Nanobody substitutions against a NusG-like N-terminal domain

Target, the NusG-like N-terminal domain-containing protein of Dehalococcoides mccartyi: MTVKQKNWYVVHTYSGHEERVRKGLEERIKSMDAEDDIERVVLPTEEEVEVKNGQRRTIRKKILPGYVLVQMNMNDKSWTIVRNTPGVTGL

Starting nanobody (both chains numbered sequentially): QVQLQESGGGLVQAGGSLRLSCAVSGSISSIDILGWYRQAPGKQREFVASIESSGITRYRDSVKGRFTISRDNAKNTVYLQMNSLKPEDTAVYYCNAASFYFGDSLTSRDYWGQGTQVTVSS

Nothing was measured experimentally; all structures and binding effects are computational predictions.

Variant 1. Phe100→Pro with Asp110→Gly, both in CDR3, greatly weakened predicted binding. Phe100 had rested against target Trp8 and Leu69, while Asp110 had formed a salt bridge with target Arg40. The pair removed an aromatic ring and a charge at once, and no reliable complex emerged. The starting sequence remained the working design.

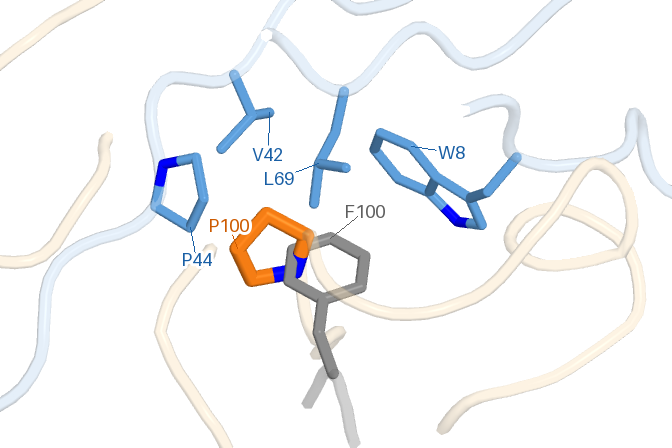
Phe100→Pro overlaid on the earlier pose near target Trp8 and Leu69, with the old side chain gray, the new one orange and target residues blue. In every panel, a dashed line is a polar contact in that particular model; the description keeps to bonds found in a majority of the models.

Variant 2. My read on Glu52→Gln in CDR2 with Asp110→His was a probable large loss in affinity. The two acids had paired with target Arg22 and Arg40, respectively. The model found no dependable pose, plausibly because neither replacement offered a negative charge.

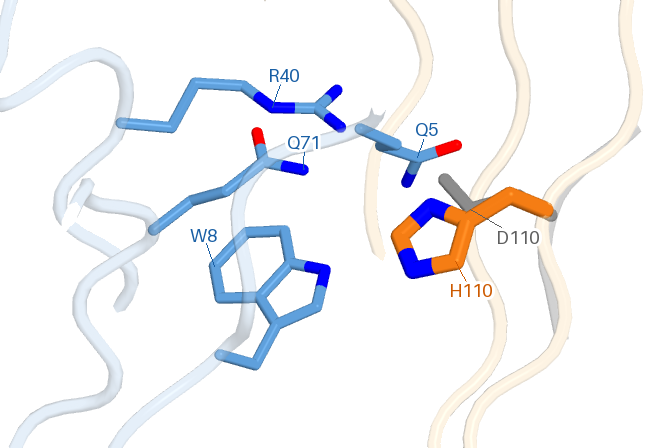
Asp110→His overlaid on the earlier pose near target Gln5, Trp8, Arg40 and Gln71.

Variant 3. With Ile56→Val in CDR2 and Asp110→Glu installed, the nanobody was predicted to be a superior binder. Valine still lay against target Arg22. Glutamate kept the Arg40 salt bridge and added hydrogen bonds to target Trp8 and Gln71. Its longer reach was a plausible explanation, though neither substitution was tested alone. Both entered the working design.

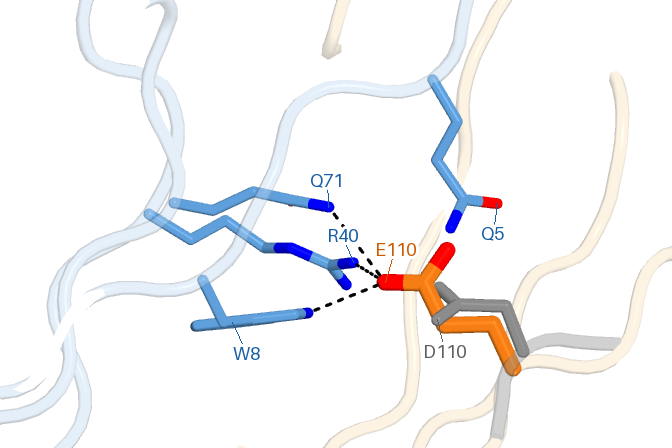
Asp110→Glu beside target Gln5, Trp8, Arg40 and Gln71.

Variant 4. Relative to the working design, Glu52→Thr made the modelled interaction weaker. Glutamate had paired with target Arg22 and leaned on Val42, whereas the short, neutral threonine made no lasting contact. New contacts from binder Ile33 and Arg58 evidently did not compensate, so Glu52 stayed.

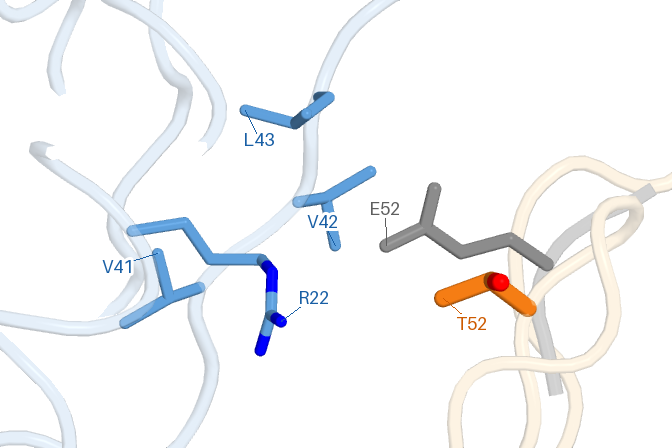
Glu52→Thr beside target Arg22, Val42 and Leu43.

Variant 5. Arg58→His in CDR2 with Ser108→Thr in CDR3 weakened predicted binding. Arginine had made a salt bridge to target Glu26 and a hydrogen bond to the Glu39 backbone. Histidine, shorter and mostly uncharged, replaced these with hydrogen bonds to target Arg22 and Glu26, probably a poor trade. Thr108 sat more closely against target Trp8. Neither was kept.

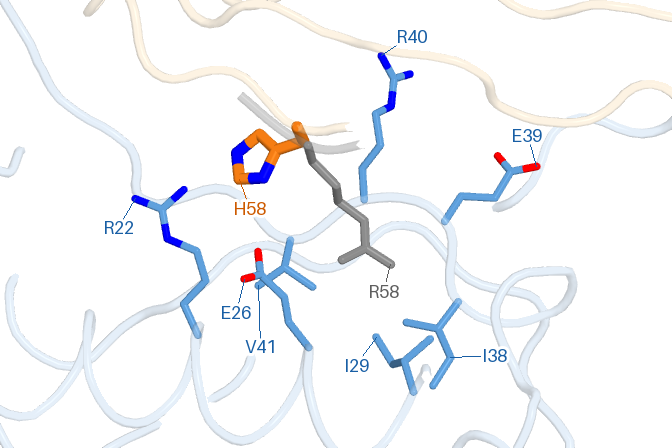
Arg58→His beside target Arg22, Glu26 and Glu39.

Variant 6. I read Ser53→Pro with Arg58→Lys, both in CDR2, as a probable gain in affinity. Lysine preserved the Glu26 salt bridge and the Glu39 backbone bond, and also packed against that helical Glu26. Proline gave up serine's hydrogen bond to target Arg60. Elsewhere, binder Ile33 met target Arg40, and the framework's charge contacts shifted in both favorable and unfavorable ways. Credit could not be divided, and both substitutions were carried forward.

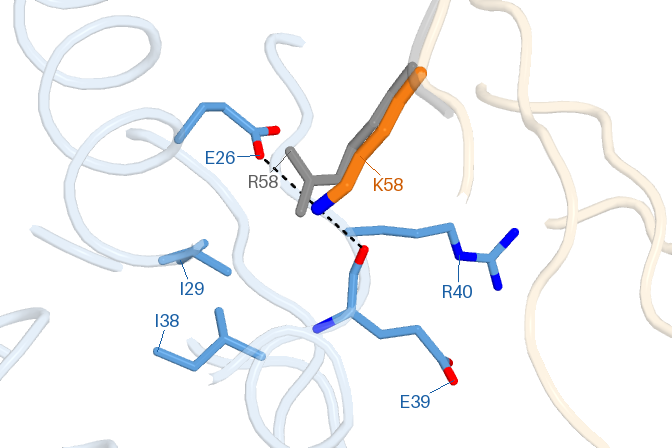
Arg58→Lys beside target Glu26, Ile29 and Glu39.

Variant 7. Carrying Leu106→Pro in CDR3, the nanobody was expected to be a far inferior binder. Leucine had covered target Trp8, Val10 and Leu69, a hydrophobic patch on the strands. With proline, the complex could not be placed reliably, perhaps because it covered less of the patch or distorted the loop.

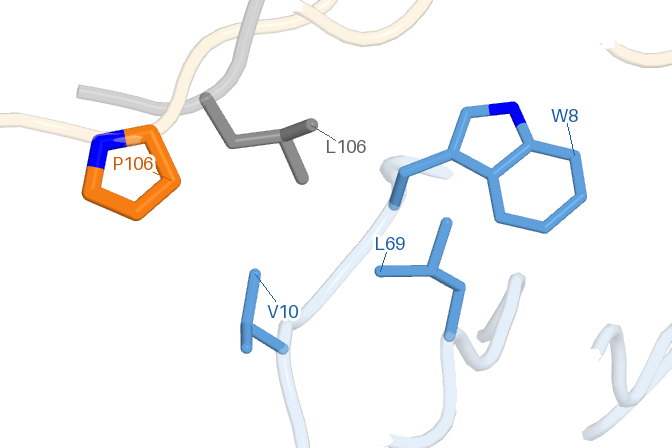
Leu106→Pro beside target Trp8, Val10 and Leu69.

Variant 8. Compared with the working design, Asn96→Ser and Phe100→Val in CDR3 made the computed interaction much weaker. Serine lost asparagine's hydrogen bond to target Arg40. Valine still touched target Trp8 and Leu69, but had less surface to offer than a ring. Binder Tyr37, Glu52 and Lys58 also lost contacts, suggesting that the disturbance spread beyond the loop.

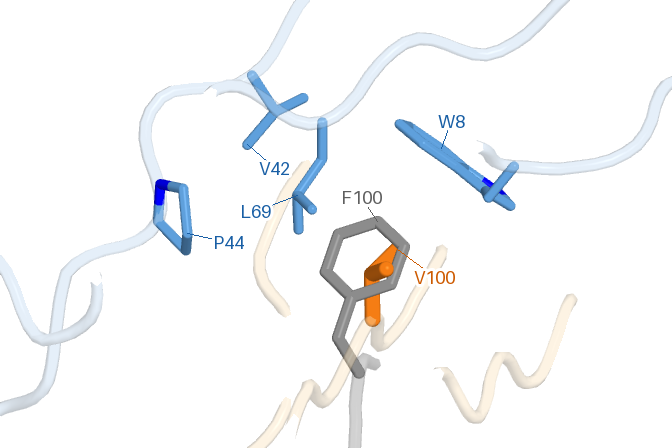
Phe100→Val beside target Trp8, Val42 and Leu69.

Variant 9. Ser108→Thr alone had no appreciable effect on predicted binding. The extra methyl group turned a glancing contact with target Trp8 into packing, without evident benefit, and serine was retained. This pointed to His58 as the likelier liability in variant 5, although the background had since changed.

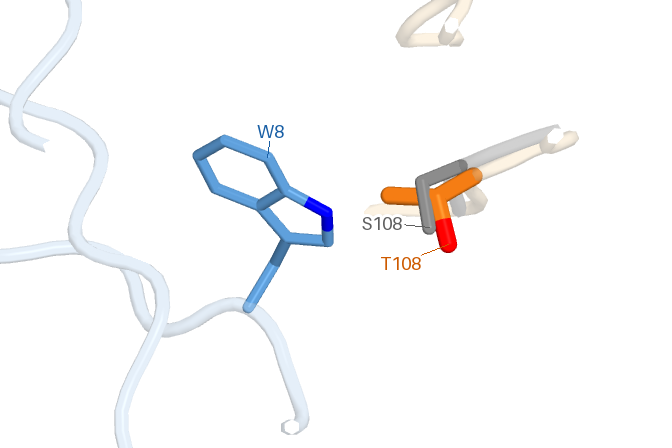
Ser108→Thr beside target Trp8.

Variant 10. My reading of Phe100→Trp with Leu106→Asn was that affinity probably fell steeply. Both original residues had shared the hydrophobic patch around target Trp8 and Leu69, and no credible pose survived their replacement. Tryptophan may have been too bulky, asparagine too polar, or both.

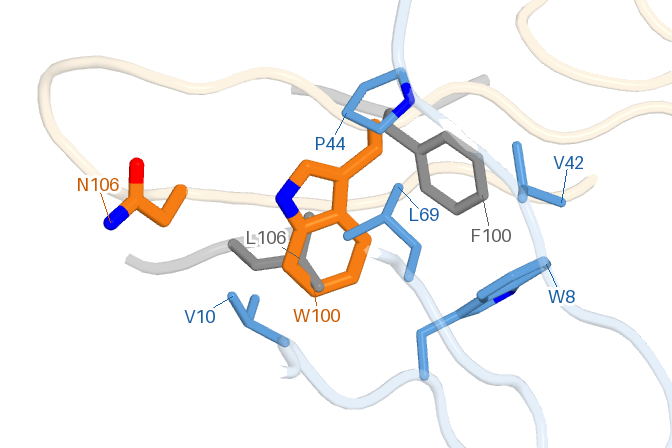
Phe100→Trp and Leu106→Asn beside target Trp8, Val10 and Leu69.

Variant 11. With Pro53→Gly and Ser54→Lys in CDR2, the nanobody was modelled as an inferior binder. Glycine lost proline's faint contact with target Arg60. Lysine only grazed target Leu43 and Thr45, where serine had made no stable contact. These small changes explained little, though glycine may have loosened the loop. Neither was adopted.

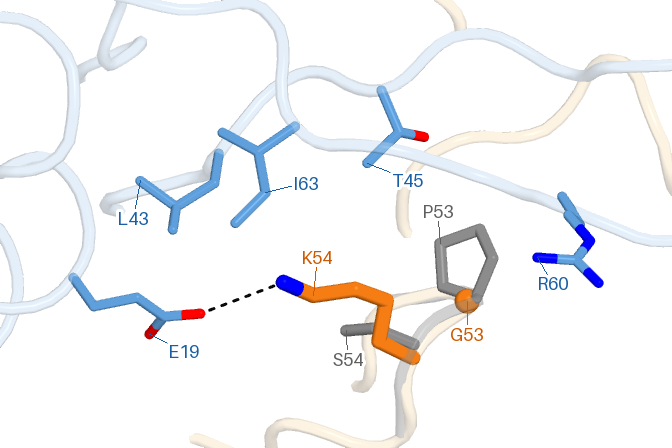
Pro53→Gly and Ser54→Lys near target Leu43, Thr45 and Arg60.

Variant 12. Against the working design, Phe100→Lys made the predicted interaction far weaker and left no trustworthy pose. As a lone substitution, it showed that this position mattered in its own right. A flexible, charged side chain was presumably a poor substitute for a ring lying on target Trp8 and Leu69.

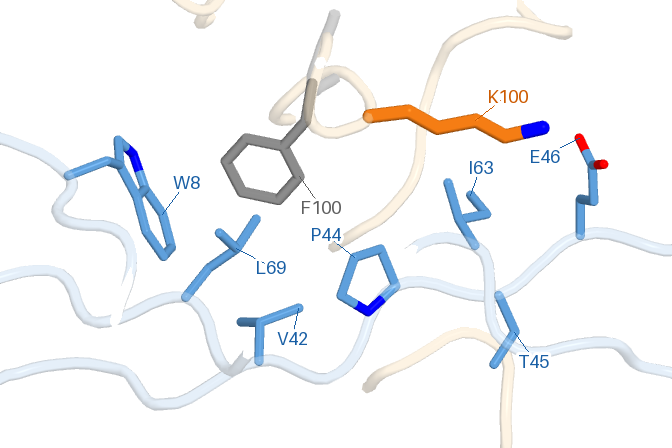
Phe100→Lys overlaid on the earlier pose near target Trp8, Ile63 and Leu69.

Variant 13. Ser108→Ala left predicted binding essentially unchanged. Alanine settled against target Trp8, which serine had only brushed, so the hydroxyl appeared dispensable. Serine stayed in the working design.

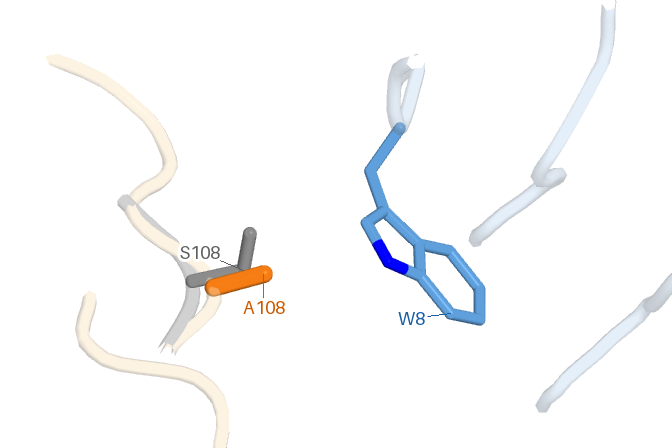
Ser108→Ala beside target Trp8.

Variant 14. I took Val56→Trp to be a probable gain in affinity. Valine had contacted only target Arg22, whereas tryptophan spanned Arg22 and Glu26, one helical turn apart. A broad indole ring suits the aliphatic stems of such residues and can interact favorably with arginine's charge, which may explain the gain. Binder Glu52 also acquired a hydrogen bond to the target Leu43 backbone. Trp56 joined the working design.

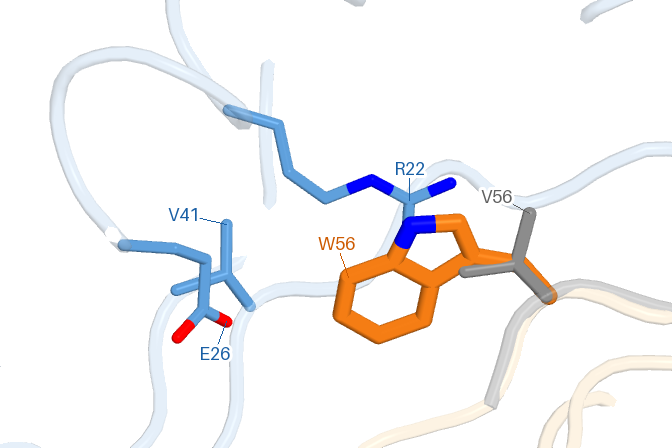
Val56→Trp beside target Arg22, Glu26 and Val41.

Variant 15. With Glu52→Gly and Ser108→Lys in place, the nanobody was predicted to be a much poorer binder, without a well-defined pose. Glycine removed the side chain that had engaged target Arg22, Val42 and Leu43, and lysine put a long, charged group near target Trp8. Variant 4 made the missing glutamate a suspect, but lysine could also have contributed.

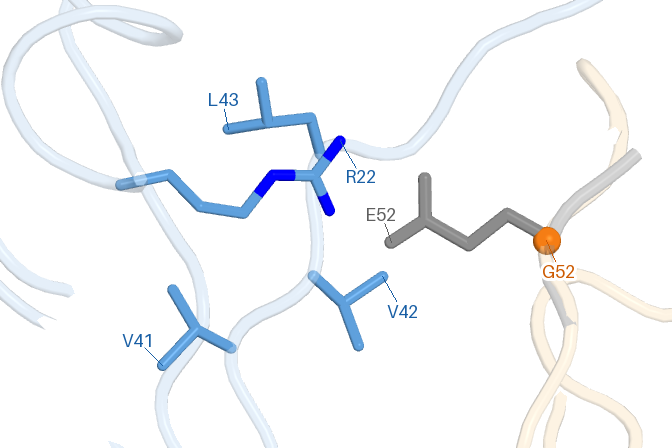
Glu52→Gly overlaid on the earlier pose near target Arg22, Val42 and Leu43.

Variant 16. Relative to the working design, Asn96→Gln with Phe100→Ile made the modelled interaction weaker. Glutamine still bonded to target Arg40, and isoleucine still met target Trp8 and Leu69. However, binder Glu110 lost its hydrogen bonds to target Trp8 and Gln71, suggesting that even these chemically similar replacements shifted CDR3.

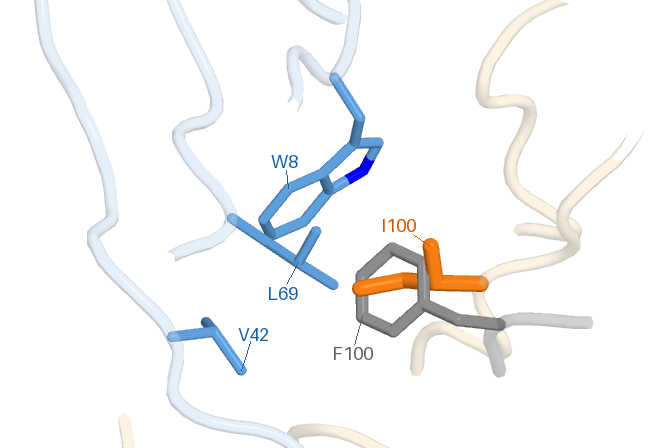
Phe100→Ile beside target Trp8, Val42 and Leu69.

Variant 17. Ser50→Thr in CDR2 with Phe100→Ser sharply weakened predicted binding, and no convincing complex formed. Ser50 had only skimmed target Arg40. Exchanging the ring on target Trp8 and Leu69 for a small polar group seemed the likelier cause, though it was not isolated.

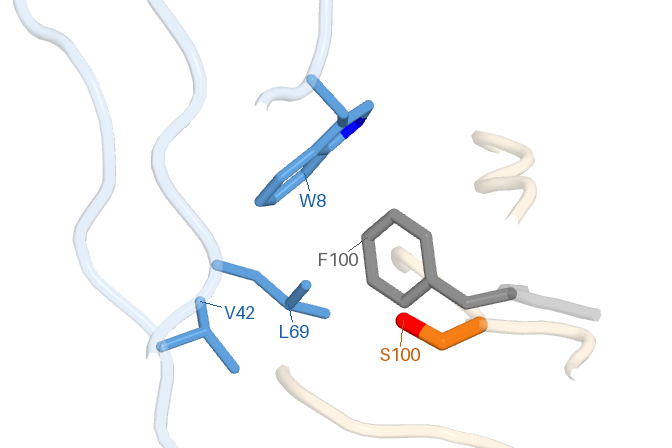
Phe100→Ser beside target Trp8, Val42 and Leu69.

Variant 14 was the best design overall. It differed from the start by Ser53→Pro, Ile56→Trp (by way of valine), Arg58→Lys and Asp110→Glu, and was predicted to bind far better, with a confidently modelled interface.

Final sequence: QVQLQESGGGLVQAGGSLRLSCAVSGSISSIDILGWYRQAPGKQREFVASIEPSGWTKYRDSVKGRFTISRDNAKNTVYLQMNSLKPEDTAVYYCNAASFYFGDSLTSREYWGQGTQVTVSS

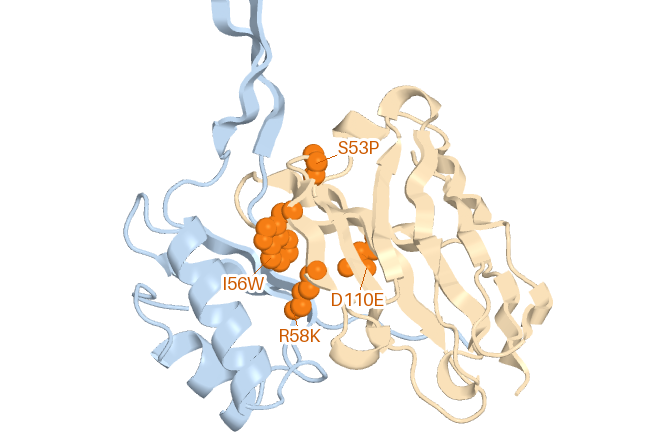
The final complex, with the target pale blue, the binder pale orange and side chains that differ from the start as orange spheres.

The predictions favored hydrophobic cover for target Trp8, Val10 and Leu69, supplied by binder Phe100 and Leu106. Binder Phe102, never varied, extended that cover to target Ile63 and Leu64. Every variant that replaced Phe100 or Leu106 fared worse, although only Lys100 and Pro106 were tested alone. Neighboring position 108 accepted serine, threonine or alanine about equally.

Around that patch, the predictions favored complementary charges: Glu110 for target Arg40, with reach to Trp8 and Gln71; Glu52 for target Arg22; and Lys58 for target Glu26. A large aromatic at binder position 56 suited the helix bearing Arg22 and Glu26. Binder Asn96 and the unvaried framework residues Tyr37 and Phe47 completed the contacts around target Arg40. On this computed evidence, the changes to avoid were removing the charge at 52, 58 or 110, shrinking the ring at 100, and putting proline or polar side chains at 100 or 106.